Redesigning a minibinder for a bacterial DUF6883 protein

The target is a bacterial DUF6883 domain-containing protein: MYSIISTQNSCHEPMAFLAQDAIIAEEKLTKYLLVPLPKDDKSKFLARAGYTLDNWQQLEQDLRTQVLTQPAEQIEITRYGQKYAIRACLRGINGVELNILTIWIVANNTTKFVTLVPDQGGNL

The starting design is a 70-residue minibinder: MTEEEAKKAFEIIKKEYPGYKIEITEPAGYSSYYNNYLEVYFSANGIEYEAFIDDDDIVDIYPFGDIDDQ

Backbone model:
């Protein structure tokens, strides 16, 4: 049995928890993340964990319950708001786990999901 | 970010959006939080985007300012 010590980001980045009522727009999932695209196609990556257009609501729920609940790393302020990143292991419908980096923006007391990308390819 | 890196990012983006009016709005530099890709904010025909660039390729690009632009 292996004990795995959780590693925190060692770059002295501030951490926070984002609002649980953050906006994860339906169109971000159904017109971007889960749609095959000629560039920046995330749909094959997400399909490895069982996410498809037919079950997009499960992806929203899993992002909210498994990712949005994790500590967020404060990245940078932009003219559109404060950018945060959350690294998480997303356990999909079929039990496959994906390592992801998610990006969120906070402005005017509103938190919005921006995107997700595969995290580093799992060098561990 | 150097002027050479900004010029390179601009030319890569112009290739992807031919015929668009492209403006770099906020050069952000290398993203240590995301594989050290070159991160840049730009507008294309008045719509604001963020892009991440690896060498000569855009590896991620999305509307940043208003996600409701359809």

At the site, the target's strands offer hydrophobic Ile75, Leu101, Ile103, Val114 and Val117, along with charged Glu76 and Lys83. Its loops contribute Lys39, Asp40, Arg79 and Tyr80, and its helices Lys28, Tyr32 and Lys42.

All structures and outcomes here are computed, not measured, so real binding may differ. Each variant changes binder residues in the running best, which begins as the starting design.

Q: What does Asn35→Lys/Phe64→Ile do? Both sit in loops, with Asn35 hydrogen bonding to target Gln120 and Phe64 lying against target Thr78, Tyr80, Ile105 and Val114.

A: It scores level with the running best and is not kept. Lys35 only grazes Gln120, and Ile64 retains just Tyr80, so the lost contacts seem dispensable.

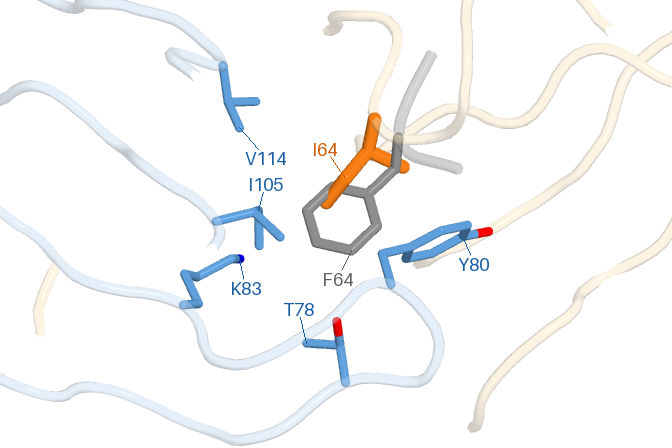
Phe64→Ile near target Tyr80, Ile105 and Val114, with the old side chain gray, the new orange and target residues blue. Each close-up shows one of several predicted models, with close polar atoms joined by dashes; some don't hold up in repeat predictions, and the text doesn't count them.

Q: How about Tyr33→Leu/Phe64→Ile? Loop residue Tyr33 touches target Ile75 and Ile103, hydrogen bonds to Lys83 and has a backbone hydrogen bond with Arg87.

A: The pair is predicted to be harmless, though not adopted. Leu33 settles against target Leu101, which may compensate for the tyrosine's contacts.

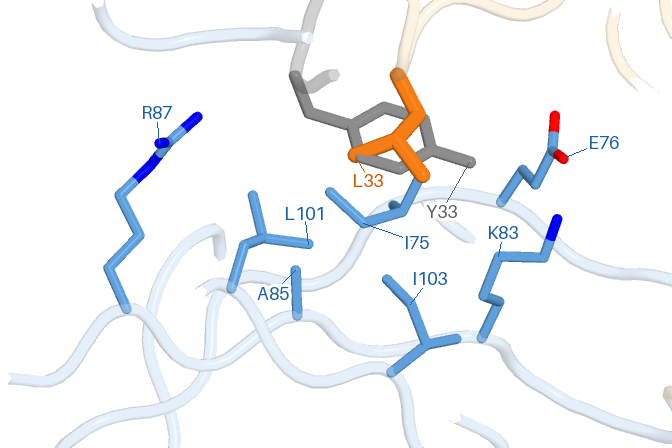
Tyr33→Leu among target Ile75, Lys83, Leu101 and Ile103.

Q: What follows from Glu16→Tyr/Tyr62→Trp? Glu16, in the first helix, forms a salt bridge with target Lys39. Tyr62, in the fourth strand, rests on target Val114 and Thr115.

A: The score is essentially unchanged, and the running best stays. Tyr16 touches Lys39 without the charge pairing, while the larger Trp62 spans target Tyr32, Thr115 and Val117. These effects may cancel.

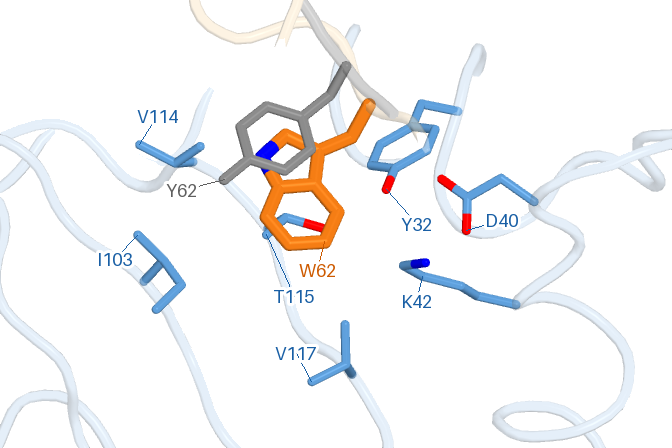
Tyr62→Trp beside target Tyr32, Thr115 and Val117.

Q: What if Glu16→Tyr/Asn35→Lys/Asp66→Gly come together? This replaces the partners of target Lys39 and Gln120, plus a loop aspartate with no lasting contact.

A: The variant underperforms in silico and cannot be placed reliably on the target. The first two changes were tolerated in other combinations, so added flexibility from glycine is a possible cause.

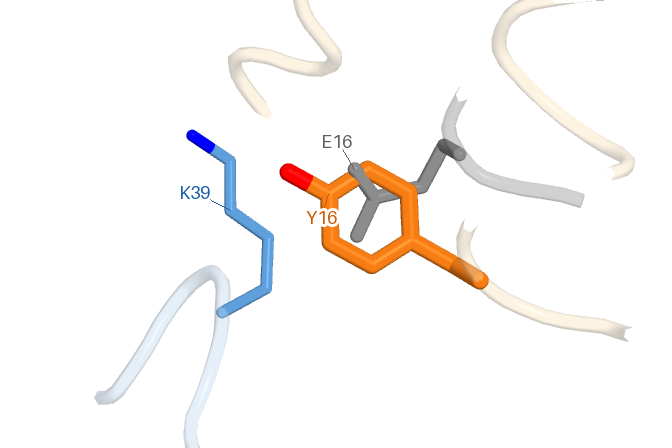
Glu16→Tyr next to target Lys39.

Q: How does Tyr33→Arg/Val59→His fare? Tyr33 meets target Ile75, Ile103, Lys83 and Arg87, whereas Val59, in the fourth strand, just brushes target Asp40.

A: It is a predicted loss, with an uncertain binding mode. Arginine may be unwelcome among hydrophobic and positive neighbors, although His59 could also be responsible.

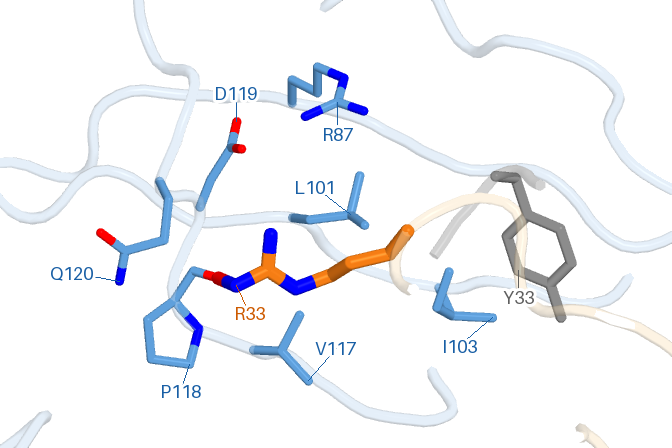
Tyr33→Arg with target Arg87, Leu101 and Ile103.

Q: And Asn35→Lys/Tyr41→Lys? Asn35 bonds to target Gln120, and Tyr41, in the second strand, hydrogen bonds to target Glu76 and Lys83.

A: This scores below the running best, and no dependable complex emerges. Lysine cannot both donate and accept hydrogen bonds as the hydroxyl can, and it may repel Lys83.

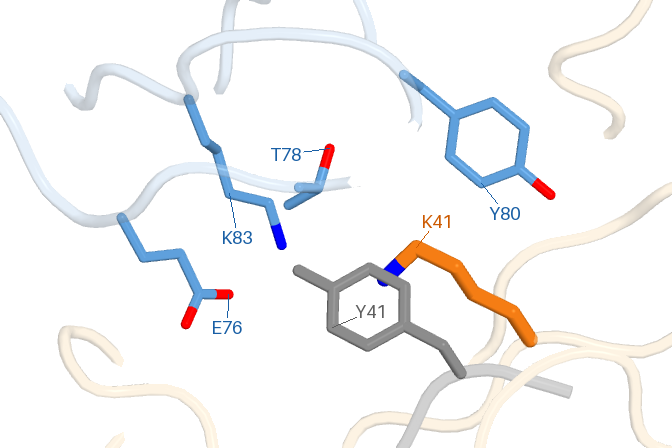
Tyr41→Lys near target Glu76 and Lys83.

Q: What comes of Glu26→Arg/Glu48→Val/Phe64→Tyr? Loop residue Glu26 skims target Thr78 and Arg79. Glu48, in the third strand, hydrogen bonds to target Tyr80, which Phe64 also touches.

A: The set is predicted to be harmful, leaving the placement in doubt. Valine cannot keep that hydrogen bond and Arg26 may repel Arg79, but neither effect is isolated.

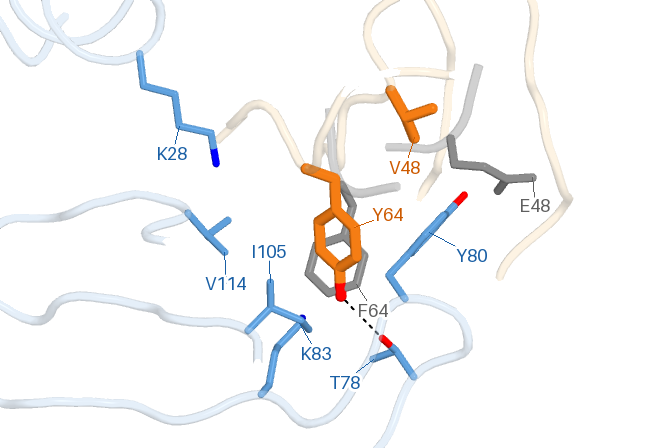
Phe64→Tyr and Glu48→Val around target Thr78, Tyr80 and Ile105.

Q: Where does Tyr33→Leu/Glu39→Lys/Tyr62→Thr land? Both tyrosines cover the target's strands, and Glu39, in the second strand, pairs with target Lys83 while lying near Glu76.

A: It is inferior by the score, with no trustworthy arrangement. The charge reversal probably turns attraction to Lys83 into repulsion, and threonine offers less surface than a ring.

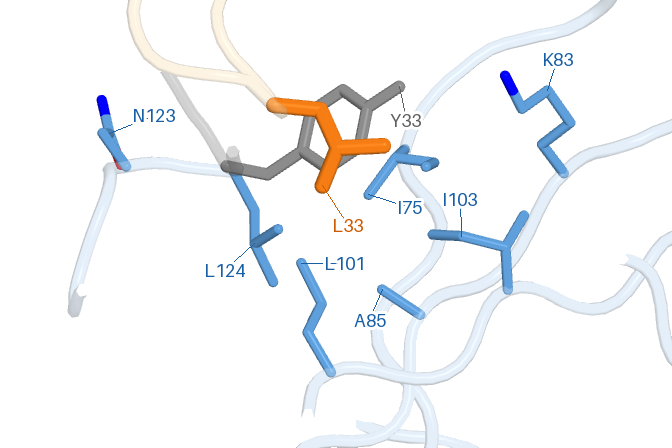
Tyr33→Leu with target Ile75, Ala85 and Leu101.

Q: What about Thr25→Glu/Gln70→Trp? Loop residue Thr25 hardly reaches target Arg79, and the terminal Gln70 has no regular partner.

A: The result is a computed tie, and neither change is kept. Glu25 gains a salt bridge with Arg79 and Trp70 meets target Tyr32. The contacts do not explain why no gain follows.

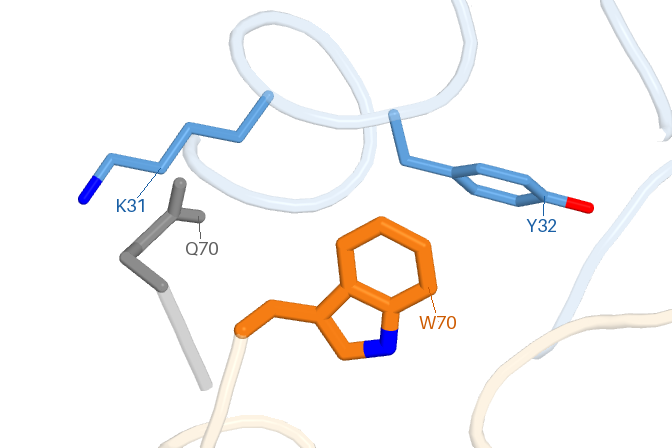
Gln70→Trp near target Lys31 and Tyr32, with the old binder overlaid on the new pose.

Q: How does Glu48→Tyr/Ile61→Tyr compare? Glu48 bonds to target Tyr80, while Ile61, in the fourth strand, lightly contacts target Tyr32 and Asp40.

A: It roughly matches the running best in silico, without replacing it. Tyr48 leans on Tyr80 without the hydrogen bond, and the binder shifts. New bonds, including binder Tyr34 to target Lys42, may offset losses such as the salt bridge to target Lys39.

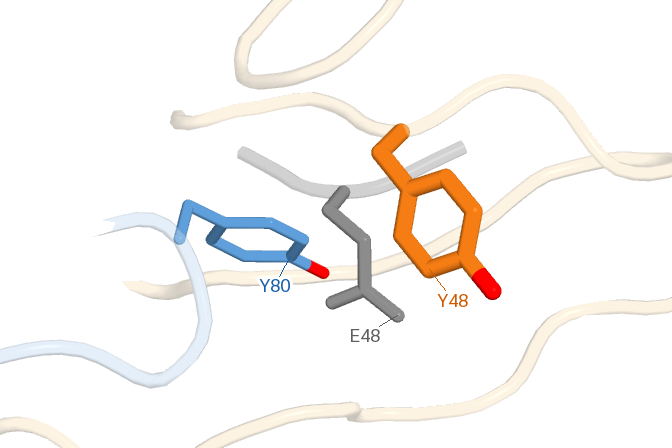
Glu48→Tyr beside target Tyr80.

Q: What happens with Asp60→His/Tyr62→Asn/Phe64→Gln? Asp60, in the fourth strand, forms a salt bridge with target Lys42, and both rings touch target Val114.

A: A predicted loss follows, and the docking is unresolved. Removing the charge while making both aromatic positions polar likely strips too much from this stretch.

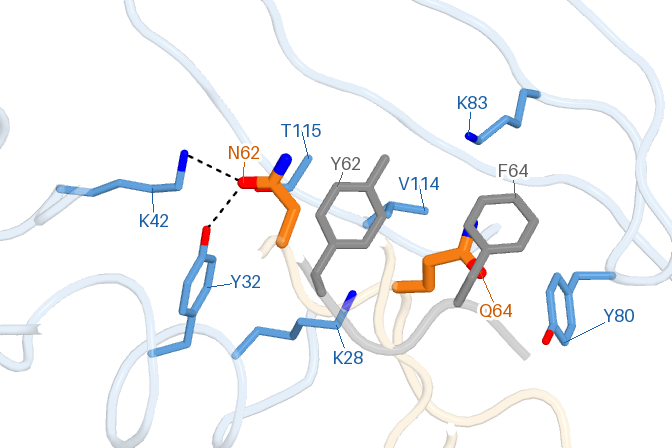
Phe64→Gln and Tyr62→Asn near target Tyr80, Val114 and Thr115.

Q: What does Ile67→Val do alone? This loop isoleucine lies against target Lys28.

A: It is neutral by the score and is set aside. The shorter valine leaves Lys28 and only grazes target Lys112, suggesting that the original contact matters little.

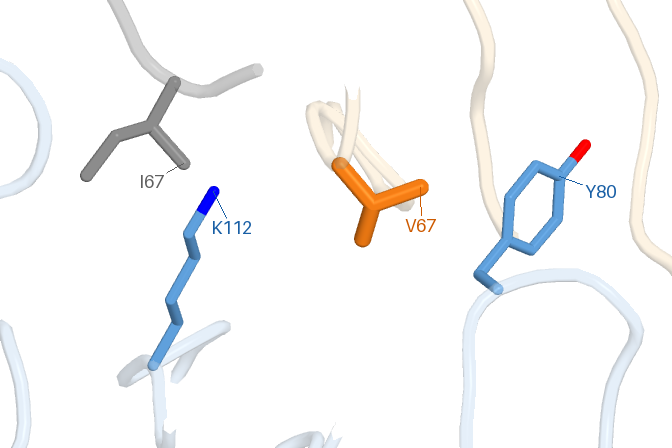
Ile67→Val with target Tyr80 and Lys112, the old binder overlaid on the new pose.

Q: And Tyr33→Val/Ile61→Tyr? Tyr33 covers target Ile75 and Ile103, while Ile61 skirts target Tyr32 and Asp40.

A: The pair underperforms in silico and has no convincing placement. Tyr61 was tolerated earlier, so suspicion falls on valine, perhaps too short to reach what tyrosine or leucine can.

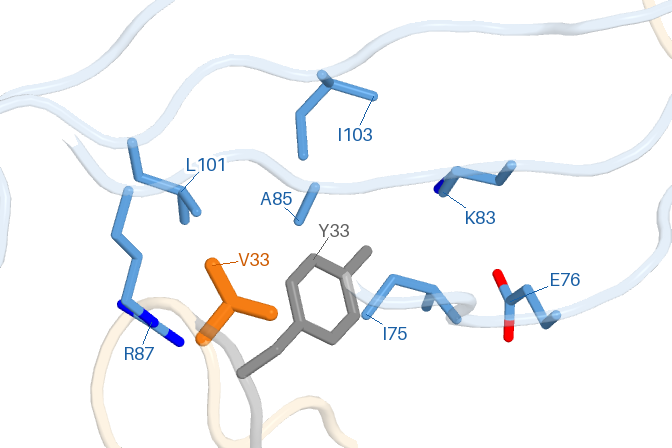
Tyr33→Val near target Ile75 and Ile103, with the variant overlaid on the earlier pose.

Q: How does Tyr34→Asp/Glu50→Val turn out? Loop residue Tyr34 rests on target Leu101 and Val117. Glu50, in the third strand, pairs with target Lys83.

A: It scores below the running best, with unreliable geometry. A charge facing hydrophobic surface and the removal of a salt bridge could both contribute.

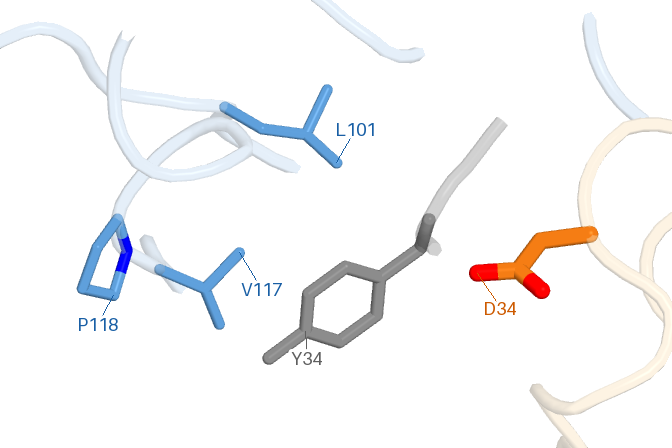
Tyr34→Asp near target Leu101 and Val117, with the variant overlaid on the earlier pose.

Q: What about Tyr33→Leu/Tyr34→Phe? Together these tyrosines cover target Ile75, Leu101, Ile103 and Val117.

A: The combination is predicted to be harmful, and its position on the target is unclear. Leu33 was tolerated before, so losing both hydroxyls may matter, but there are no dependable contacts to confirm this.

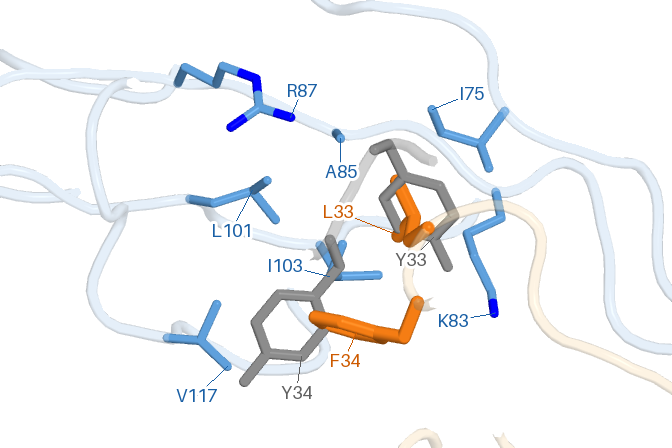
Tyr33→Leu and Tyr34→Phe among target Ile75, Leu101, Ile103 and Val117.

Q: What comes of Glu16→Tyr/Ile61→Ser/Gly65→Leu? Glu16 pairs with target Lys39, Ile61 brushes target Tyr32 and Asp40, and loop residue Gly65 scarcely meets target Tyr80.

A: This outperforms the starting design in silico and becomes the running best. Tyr16 lies against Lys39 and Asp40, with a backbone hydrogen bond to Lys39. Tyr16 and Ser61 both hydrogen bond to Asp40, and Leu65 rests on Tyr80. Hydroxyls suit a carboxylate, but earlier Tyr16 variants brought no gain, so the combination probably matters.

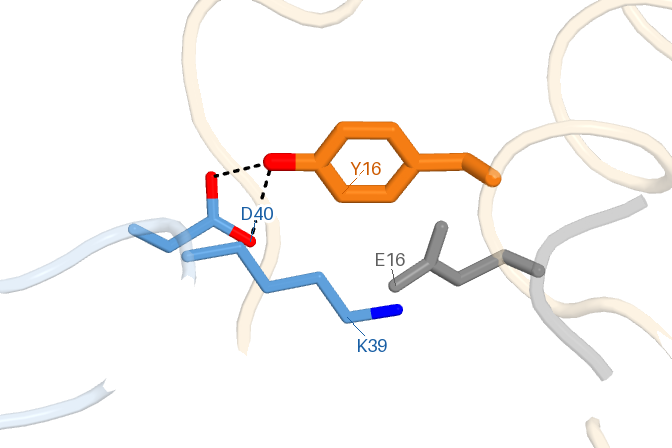
Glu16→Tyr beside target Lys39 and Asp40.

Q: How does Phe64→Ile fare on this background? Phe64 now touches target Tyr80, Ile105 and Val114.

A: It is a predicted gain and is carried forward. Ile64 keeps only Tyr80, while backbone hydrogen bonds appear from binder Thr25 to target Arg79 and binder Ser61 to target Asp40. Earlier Ile64 variants only tied, so a smaller residue may help the binder settle in this setting, perhaps because of neighboring Leu65.

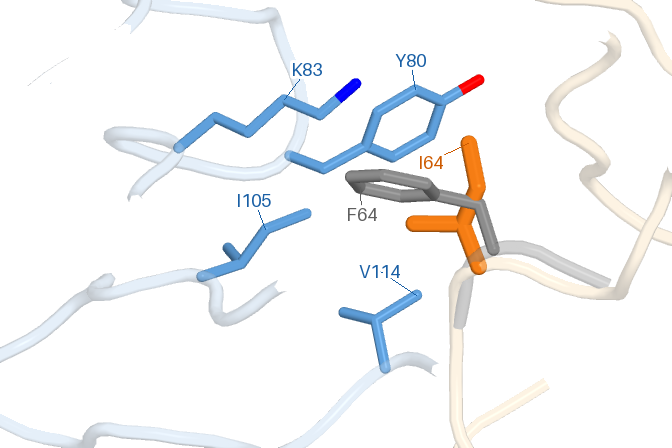
Phe64→Ile with target Tyr80, Ile105 and Val114.

Q: What does Tyr49→Arg/Tyr62→Trp do? Tyr49, in the third strand, has no persistent target contact, and Tyr62 sits on target Val114 and Thr115.

A: The variant is superior by the score, and both changes stay. Trp62 spreads over target Tyr32, Thr115 and Val117, binder Asp68 pairs with target Lys31, and Arg49 finds no steady partner. The broader ring plausibly helps, but it made the same contacts in an earlier tie and cannot take sole credit.

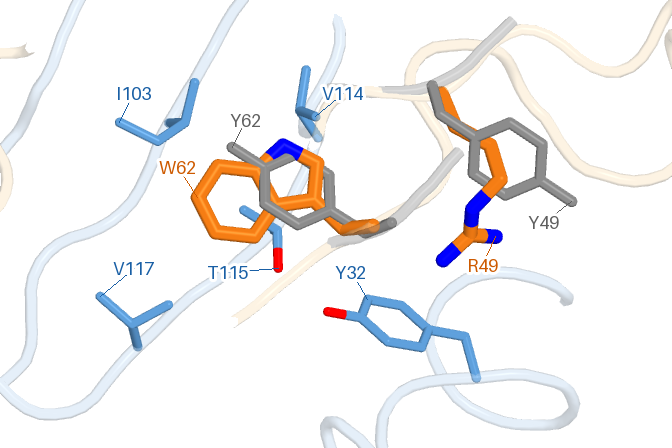
Tyr62→Trp and Tyr49→Arg with target Tyr32, Thr115 and Val117.

Q: Where does Tyr34→Phe/Asn35→Lys land? In the running best, Tyr34 touches target Val117 and Asn35 touches target Gln120.

A: It scores above the running best and replaces it. Phe34 nestles among target Leu101, Ile103, Gly122 and Leu124, while Lys35 merely grazes Gly122. Binder Tyr33 loses its hydrogen bond to target Lys83 and gains one to Glu73. Dropping the hydroxyl may suit this hydrophobic patch, although Phe34 underperformed alongside Leu33, so context seems important.

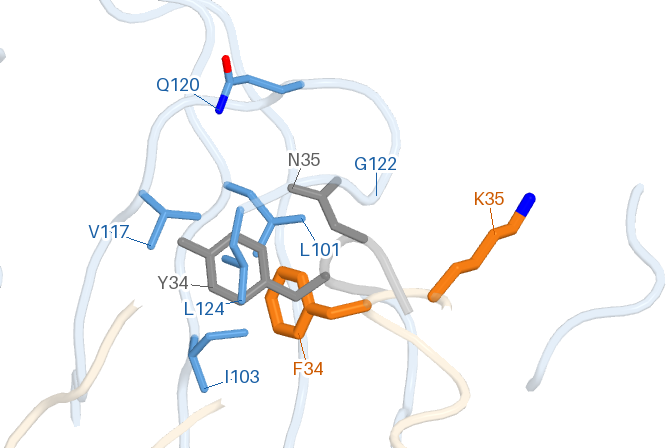
Tyr34→Phe and Asn35→Lys near target Leu101, Ile103, Gly122 and Leu124.

That variant is the overall best, scoring far above the start with a confidently predicted interface. It carries Glu16→Tyr/Tyr34→Phe/Asn35→Lys/Tyr49→Arg/Ile61→Ser/Tyr62→Trp/Phe64→Ile/Gly65→Leu.

Its sequence is: MTEEEAKKAFEIIKKYYPGYKIEITEPAGYSSYFKNYLEVYFSANGIEREAFIDDDDIVDSWPILDIDDQ

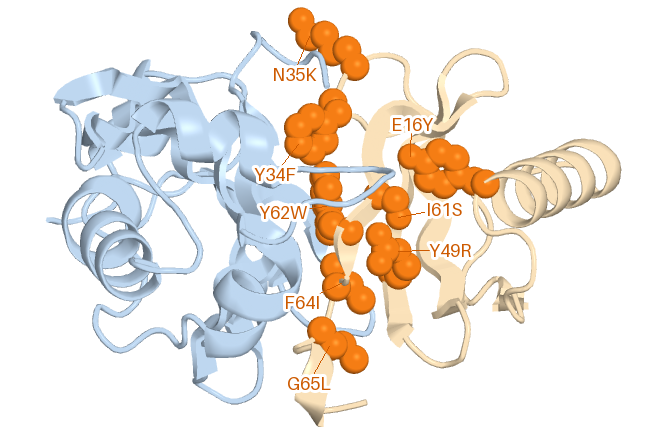
The final complex, with the target pale blue, the binder pale orange and side chains that differ from the start as orange spheres.

For this target, the predictions favor aromatic binder residues over the hydrophobic strands: Tyr33 on target Ile75 and Leu101, Phe34 on Leu101 and Ile103, and Trp62 on Thr115 and Val117. They also favor aliphatic side chains at binder positions 64 and 65, against target Tyr80.

The favored polar contacts follow the target's charges. Target Asp40 takes hydrogen bonds from binder Tyr16, Tyr17 and Ser61 and, in the final model, a salt bridge from Arg49. Target Lys83 is met by binder Glu39, Glu50 and Tyr41, and target Lys42 by binder Asp60.

The predictions disfavor variants with lysine at binder position 39 or 41, arginine or valine at 33, aspartate at 34, or a small polar residue at 62, though each was tried only alongside other changes. Extra contacts alone do not ensure a predicted gain, and a change from a tied variant can be worth retrying once its neighbors differ.